Scientist: The target is D,D-heptose 1,7-bisphosphate phosphatase from Ignavibacteria, possibly just one domain of it.
Target sequence: MPIPTIFLDRDGTINNDPGYLSDPKSVTLIEGAGAGIKLLKDAGFLIVVVSNQSGIARGLMTADDVNKVNARINQLLEIYYNTSVDHFFYCPHHEDFGGKEACGCRKPGTGMLEEAVEKFDIDKTASWMVGDSTADIMAAKNFGIRSILVQTGNGREHFSVLQEQNKLPNFTCLNLFDSAKVILKYKSGVFDC
Starting binder sequence: SEEEKAELLRAFRREVEAEFREAAEREGLSYDPEIARAVLAGEPVSEEDFDRFFQVPYLPDRVMQRLIPRFDEPFQRALEELEREQ

Backbone model:
């Protein structure tokens, strides 16, 4: 059976973004992220993080630093919320810093989402992208799944950019918890108000 | 030790449960297992029941945001001490 999946941006959606987060001790969860992930997992969604981590290309952190931050996020989710992210994908590239060749993985490209489909039997028609930036929404549109822009992180600023480009997401939500509410309402067919 | 880690987690979970119970009683919220099952399965429920269900799960998040700062530092310190002893 294909699995309905929630693709999540990491920084600004799950955790607060201090800029080039490389120290796991500095990880803090955004209000609503833990509860949102718990609800979506309990509802049977696969939870897959897809993040642009250009700090690697910029020489500010290593892949090991990214892995440790991801592990810390799951540690917080597991210990305090009894839930977890099922898999983390990240793109280490940036066109301006050693990754000038076009890479397929950096959002708004779809390479990480495509890799997820190859790794997991994913039901795209029941799947969503939730993120705080234009890159997230455009990756969802390019991949052909529904999208939610959260107002955490960069979401308020990026909403205006998407509006000017006539590229709005399917929904805009306050945070990941509100996103879970919308997704579950949509799944049940109760979303008609 | 692993036993100290497990006891810390049990103590944390007891405090979380107590705080959640107190908050739910104060707000007059109750958990209905049949509504929860239906919402999570994507089955039809009334809009009123759907909205009430979402209040209950959000209460644990608000409790966690208050409690994690108090518990996590001692927990991480204990883990660091165990690693040094190895």
């Amino acid at each position: 059976m294909p699995i309905p999946t929630i693709f999540l941006d990491r920084d600004g959606t799950i955790n607060n973004d201090p800029g080039y987060l490389s120290d796991p001790k500095s990880v803090t969860l955004i209000e609503g992220a833990g509860a949102g992930i718990k609800l979506l997992k309990d509802a049977g969604f696969l939870i897959v993080v897809v993040s642009n981590q250009s700090g690697i290309a910029r020489g500010l952190m290593t892949a090991d630093d990214v892995n440790k931050v991801n592990a810390r996020i799951n540690q917080l989710l597991e210990i305090y919320y009894n839930t977890s992210v099922d898999h983390f994908f990240y793109c280490p590239h940036h066109e301006d810093f050693g990754g000038k060749e076009a890479c397929g993985c950096r959002k708004p490209g779809t390479g990480m989402l495509e890799e997820a489909v190859e790794k997991f039997d994913i039901d795209k028609t029941a799947s969503w992208m939730v993120g705080d930036s234009t890159a997230d929404i455009m990756a969802a549109k390019n991949f052909g799944i529904r999208s939610i822009l959260v107002q955490t992180g960069n979401g308020r600023e990026h909403f205006s950019v998407l509006q000017e480009q006539n590229k709005l997401p399917n929904f805009t939500c306050l945070n990941l918890f509100d996103s879970a509410k919308v997704i579950l309402k949509y799944k049940s067919g109760v979303f008609d108000c | 030790s692993e036993e100290e880690k497990a006891e810390l987690l049990r103590a944390f979970r007891r405090e979380v449960e107590a705080e959640f119970r107190e908050a739910a009683e104060r707000e007059g919220l109750s958990y209905d297992p049949e509504i929860a099952r239906a919402v999570l399965a994507g089955e039809p429920v009334s809009e009123e029941d759907f909205d009430r269900f979402f209040q209950v799960p959000y209460l644990p998040d608000r409790v966690m945001q208050r409690l994690i700062p108090r518990f996590d530092e001692p927990f991480q310190r204990a883990l660091e001490e165990l690693e040094r002893e190895q």
Structures and outcomes here are all computed, not measured, so experiments could disagree. The first design carries two substitutions in the binder's helix 3, Asp61Pro and Asp72Asn. In the parent, Asp61 hydrogen-bonds to the target's Tyr81 and to the backbone of its Gly32, and also lies against Ala35. Asp72 forms a salt bridge with the target's Arg72 and a hydrogen bond with Tyr80. Does the pair leave the binder binding better or worse than the parent?

Colleague: Much worse, by prediction, so the parent stays. The model gives no trustworthy placement for this design, so there are no new contacts to read. A likely reason is that both substitutions remove a negative charge, and proline's side chain cannot hydrogen-bond at all. The two changes come together, so neither can be blamed alone.

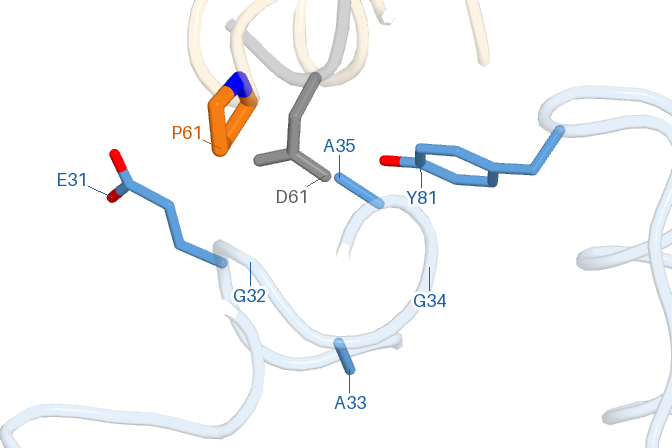
Close-up of Asp61Pro, with the old side chain gray, the new one orange and the target's residues, Glu31 to Ala35 and Tyr81, in blue. In every panel, a dashed line is a polar contact in that particular model; only those that persist from model to model count as bonds in the text.

Scientist: Take position 72 by itself, then: Asp72Phe. The aspartate's partners are still the target's Arg72 and Tyr80. Is the substitution expected to increase affinity?

Colleague: No, a decrease is predicted, and the parent is kept. The new pose is again too uncertain to show what Phe72 touches. Phenylalanine is large and aromatic but uncharged, so it probably costs the salt bridge with the target's Arg72.

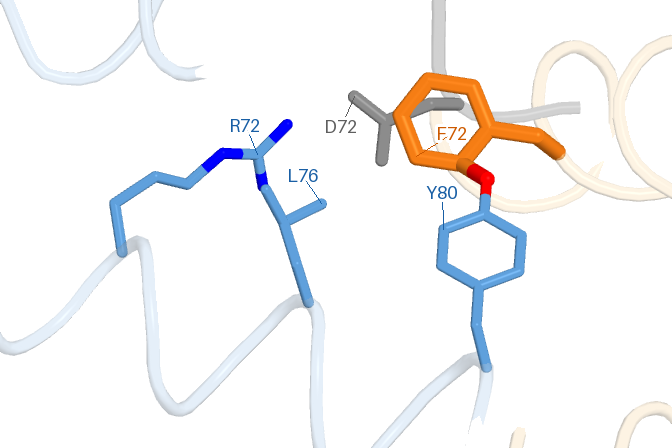
Close-up of Asp72Phe beside the target's Arg72, Leu76 and Tyr80.

Scientist: Next is Leu40Phe in helix 2, together with Arg62His in helix 3. Leu40 sits against the target's Asp42 and Ala43, and its backbone hydrogen-bonds to Lys187. Arg62 only grazes Glu31. Should I expect binding to stay intact, or change?

Colleague: It changes for the worse, according to the model, so neither substitution is carried forward. No reliable pose is available. Phenylalanine's extra bulk may not suit the place where Leu40 sits, but Arg62His could contribute too, and nothing here separates them.

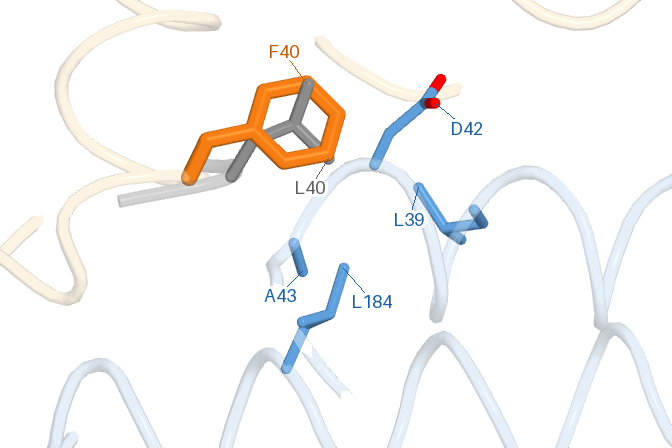
Close-up of Leu40Phe with the target's Leu39, Asp42, Ala43 and Leu184.

Scientist: Back to position 72, with a small polar residue: Asp72Ser, replacing the same salt bridge and hydrogen bond. If we introduce it, should the binder improve?

Colleague: No, the prediction is a decline, and the parent stands. The placement is uncertain once more. Serine is polar but neutral, so the result fits the idea that a negative charge is useful opposite the target's Arg72.

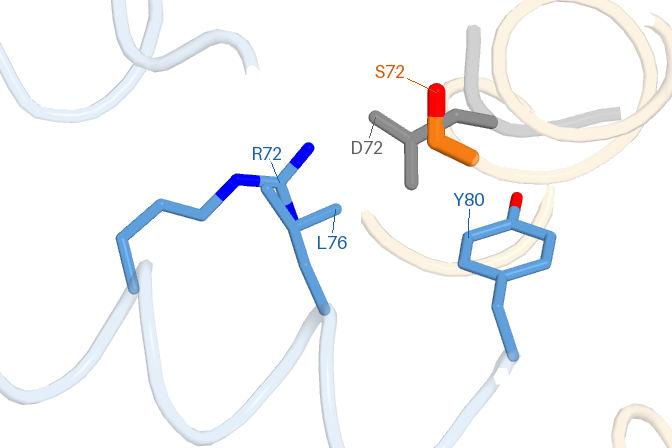
Close-up of Asp72Ser beside the target's Arg72, Leu76 and Tyr80.

Scientist: Now two changes in helix 3: Phe50Ser and Pro57Ala. Phe50 lies against the target's Lys181, Leu184 and Lys185, while Pro57 rests on Leu39. Better or worse than the parent?

Colleague: Much better, by prediction, so this design becomes the new parent with both substitutions. Ser50 has no steady contact with the target. Ala57 keeps Leu39 and adds Phe177. Elsewhere, the binder's Pro60 now meets the target's Tyr81, and Met64 reaches Leu29. Alanine suits a helix better than proline does, which may help, but the two changes arrive together and the credit can't be divided.

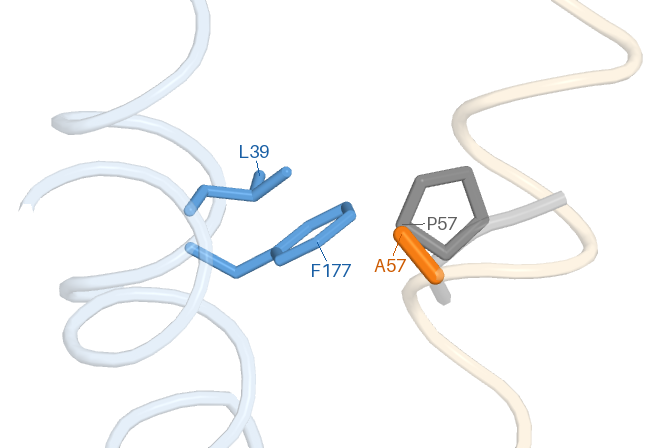
Close-up of Pro57Ala with the target's Leu39 and Phe177.

Scientist: On that parent, consider Phe53Glu with Glu80Asp, both in helix 3. Phe53 rests on the target's Leu39, and Glu80 makes only slight contact with Lys25. Is affinity expected to rise?

Colleague: No, a large decrease is predicted, and the parent is unchanged. The pose can't be trusted, so the new contacts are unknown. A charged glutamate is a poor match for the greasy Leu39, which probably matters, though Glu80Asp is also present.

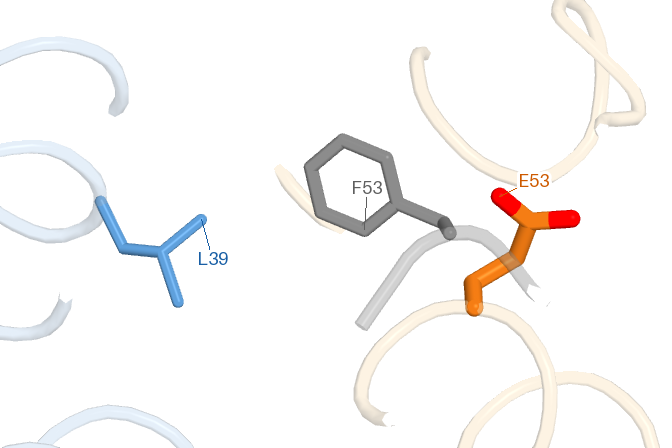
Close-up of Phe53Glu with the target's Leu39.

Scientist: Then a single substitution further along helix 3, Ile68Phe. Ile68 touches the target's Tyr80. Does binding stay as it is, or change?

Colleague: It changes for the better in the model, and Phe68 joins the parent. The new side chain touches both Leu76 and Tyr80 of the target, while Leu40 loses its contact with Leu39. The larger aromatic ring probably covers more of the target's nonpolar surface.

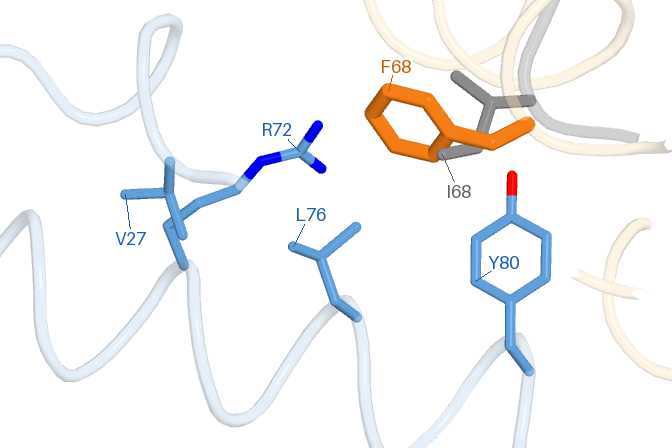
Close-up of Ile68Phe with the target's Val27, Arg72, Leu76 and Tyr80.

Scientist: What about Gln65Leu combined with Phe68Leu? Gln65 just brushes the target's Glu31, and Phe68 now covers Leu76 and Tyr80. Should we expect improvement?

Colleague: No, a decline is predicted, so the parent keeps Gln65 and Phe68. Leu65 finds no lasting partner, and Leu68 holds Tyr80 but not Leu76. New backbone hydrogen bonds, from Leu40 to the target's Lys187 and from Asp72 to Tyr80, don't make up the difference. The smaller side chain at 68 is a plausible cause, though Gln65Leu may share it.

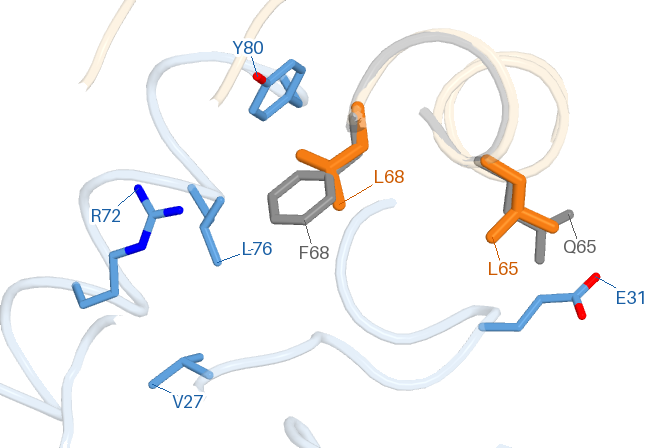
Close-up of Phe68Leu and Gln65Leu with the target's Val27, Glu31, Arg72, Leu76 and Tyr80.

Scientist: Position 50 has a serine without a steady contact. Does Ser50Glu leave the binder better or worse than the parent?

Colleague: Neither; predicted binding looks about equal, and Ser50 stays. Glu50 makes only light contact with the target's Lys185, and Leu40 gains a backbone hydrogen bond to Lys187. Opposite charges should attract, but so slight a contact probably adds little.

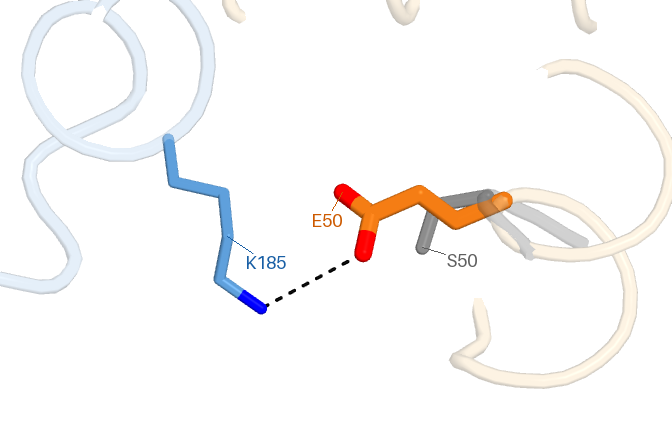
Close-up of Ser50Glu with the target's Lys185.

Scientist: Asp61Asn comes next, paired with Phe68Ile. Asp61 now hydrogen-bonds to Tyr81 and to the backbone of Gly32 and Ala35, all on the target, and Phe68 touches Leu76 and Tyr80. Is an increase in affinity expected?

Colleague: No, the model expects a decrease, and the parent is retained. Asn61 keeps the hydrogen bond to the Gly32 backbone and touches Glu31, but loses those to Ala35 and Tyr81. Ile68 loses Leu76. The binder's Phe12 gains Ile79, and Asp72 gains a backbone hydrogen bond to Tyr80. Asparagine is close to aspartate in size but uncharged, which may explain the lost bonds. Phe68Ile clouds the verdict.

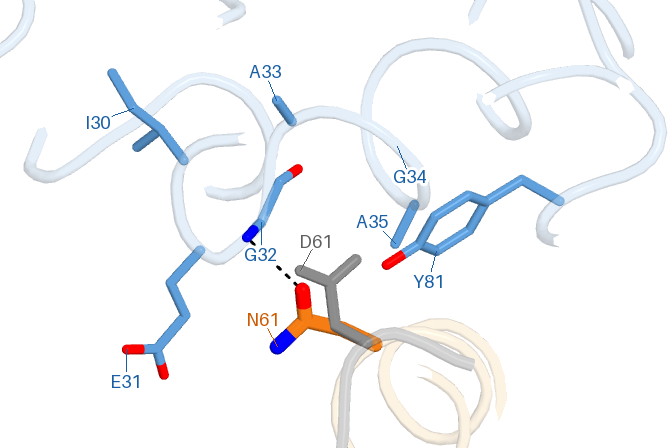
Close-up of Asp61Asn with the target's Ile30 to Ala35 and Tyr81.

Scientist: Near the end of helix 3, Phe75 contacts the target's Gln75 and Ile79. Does Phe75Ile leave binding intact?

Colleague: Essentially intact, by prediction, so the parent keeps Phe75. Ile75 holds Ile79 but drops Gln75. Asp72 gains hydrogen bonds to the target's Tyr80, while Arg13 loses one to Asn82. Isoleucine is still greasy, which is probably enough beside Ile79.

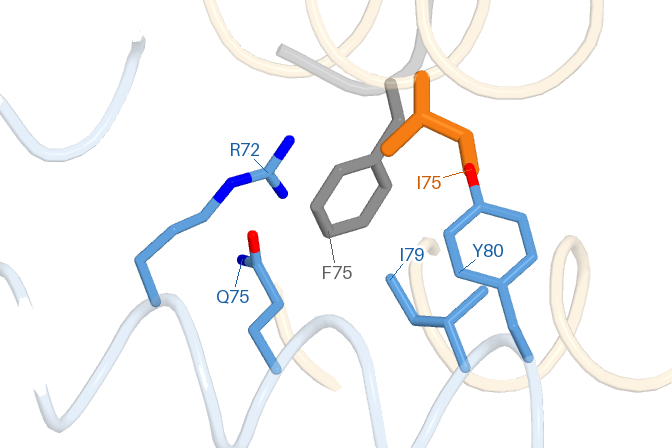
Close-up of Phe75Ile with the target's Arg72, Gln75, Ile79 and Tyr80.

Scientist: Now Gly42Phe, in a loop, with Gln76Asn in helix 3. Gly42 skims the target's Leu184, Lys187 and Ser188, and Gln76 skims Arg72. Would the binder improve?

Colleague: No, a steep decline is predicted, and neither substitution is kept. There is no dependable pose. Swapping glycine, which has no side chain, for bulky phenylalanine so near the target could well cause a clash, but Gln76Asn can't be excluded.

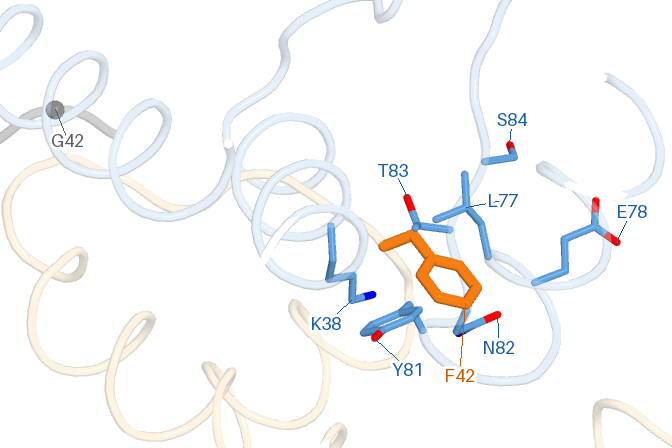
Gly42Phe laid onto the earlier design's pose, with the target's Lys38, Leu77, Glu78, Tyr81, Asn82, Thr83 and Ser84.

Scientist: Then Tyr58Arg and Phe75Tyr, both in helix 3. Tyr58 hydrogen-bonds to the target's Glu31 and touches Phe177; Phe75 touches Gln75 and Ile79. Better or worse?

Colleague: Worse, in the model's view, so the parent stays. Yet the new contacts look respectable: Arg58 forms a salt bridge with Glu31 and still touches Phe177, and Tyr75 adds a hydrogen bond to Gln75. Asp61 does lose its contact with the face of Tyr81, but the contacts as a whole don't explain the drop.

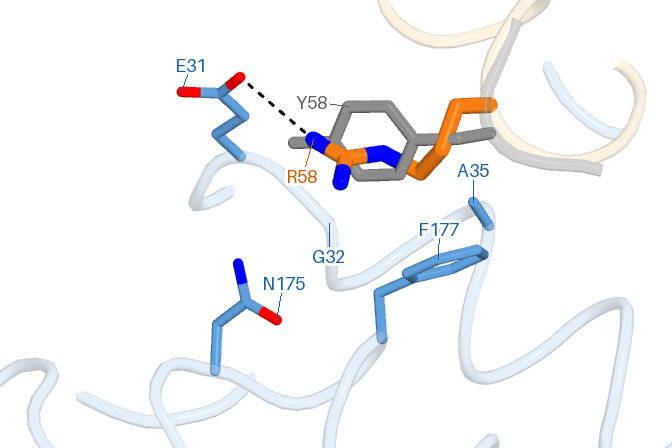
Close-up of Tyr58Arg with the target's Glu31, Gly32, Ala35, Asn175 and Phe177.

Scientist: Met64, in helix 3, touches the target's Leu29, Tyr80 and Tyr81. Is Met64Asn expected to raise affinity?

Colleague: No, no real change is predicted, and Met64 remains. Asn64 loses Leu29 but keeps both tyrosines and hydrogen-bonds to the backbone of Tyr80. That polar contact may offset the lost greasy one.

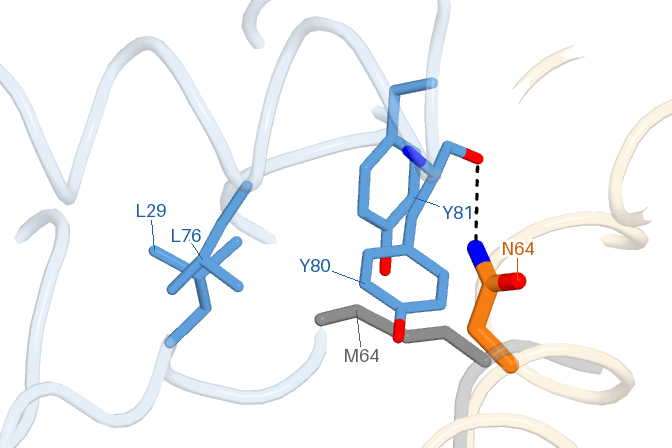
Close-up of Met64Asn with the target's Leu29, Leu76, Tyr80 and Tyr81.

Scientist: Phe53Tyr comes with another Phe68Ile. Phe53 rests on the target's Leu39, and Phe68 on Leu76 and Tyr80. Does binding hold or change?

Colleague: It is predicted to hold at about the same level, so the parent is not replaced. Tyr53 still meets Leu39, and Ile68 keeps only Tyr80. Phe54 loses Leu184, and Glu80 loses a salt bridge with Lys25. Tyrosine keeps the aromatic ring, which probably suits Leu39. It might also be masking a cost at 68; the pair can't tell us.

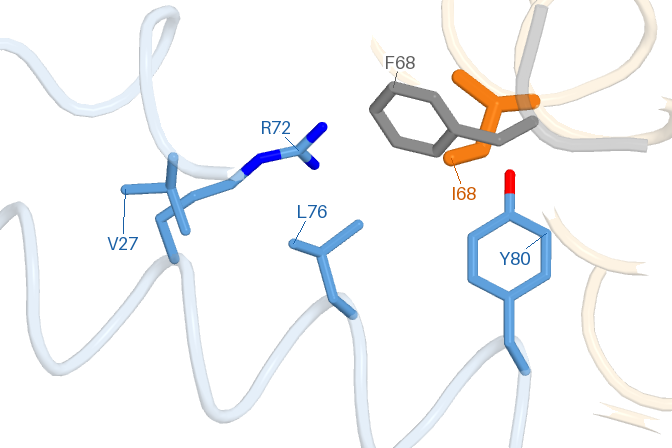
Close-up of Phe68Ile with the target's Val27, Arg72, Leu76 and Tyr80.

Scientist: And Phe20Glu in helix 1 with Asp72Trp in helix 3? Phe20 only grazes the target's Tyr80, and Asp72 holds the salt bridge with Arg72. Should we expect improvement?

Colleague: No, a decline is predicted, and the parent remains. Glu20 still only grazes Tyr80. Trp72 lies against Arg72 and Leu76, and Tyr58 loses its packing against Glu31. Tryptophan gains surface but has no negative charge to pair with Arg72, a likely cost, though Phe20Glu may add to it.

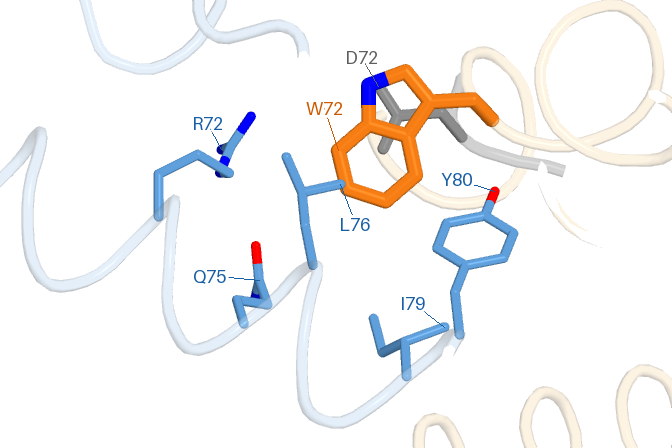
Close-up of Asp72Trp with the target's Arg72, Gln75, Leu76, Ile79 and Tyr80.

Scientist: Which design is best overall?

Colleague: The parent as it now stands: the starting binder plus Phe50Ser, Pro57Ala and Ile68Phe. It is predicted to bind far better than the start, and its modelled interface is confident.
Best design sequence: SEEEKAELLRAFRREVEAEFREAAEREGLSYDPEIARAVLAGEPVSEEDSDRFFQVAYLPDRVMQRLFPRFDEPFQRALEELEREQ

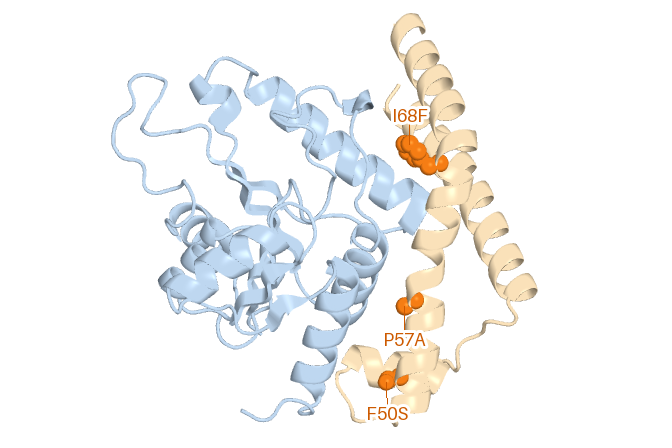
The whole complex, target pale blue and binder pale orange, with the side chains that differ from the start as orange spheres.

Scientist: So what does this target want from a binder?

Colleague: The predictions favor a helix 3 that does most of the work, backed by helix 1 and Leu40. Opposite the target's Arg72, they favor aspartate at 72: phenylalanine and serine each lose ground alone, and asparagine and tryptophan do so in company. Asp61, beside Gly32 and Tyr81, also looks worth keeping, though both of its replacements came with other changes.

Greasy patches want greasy partners. Position 53, on Leu39, seems to accept phenylalanine or tyrosine but probably not glutamate. At 68, phenylalanine beats isoleucine when tested alone, although isoleucine alongside Tyr53 comes out even. Position 75 tolerates isoleucine, and 64 takes methionine or asparagine. Alanine at 57 and serine at 50 are favored as a pair, and glutamate at 50 does no better.

Be wary of bulk at 40 and 42, and of replacing Tyr58, even with an arginine that makes a salt bridge. Those three warnings rest on paired changes, so they are the least certain.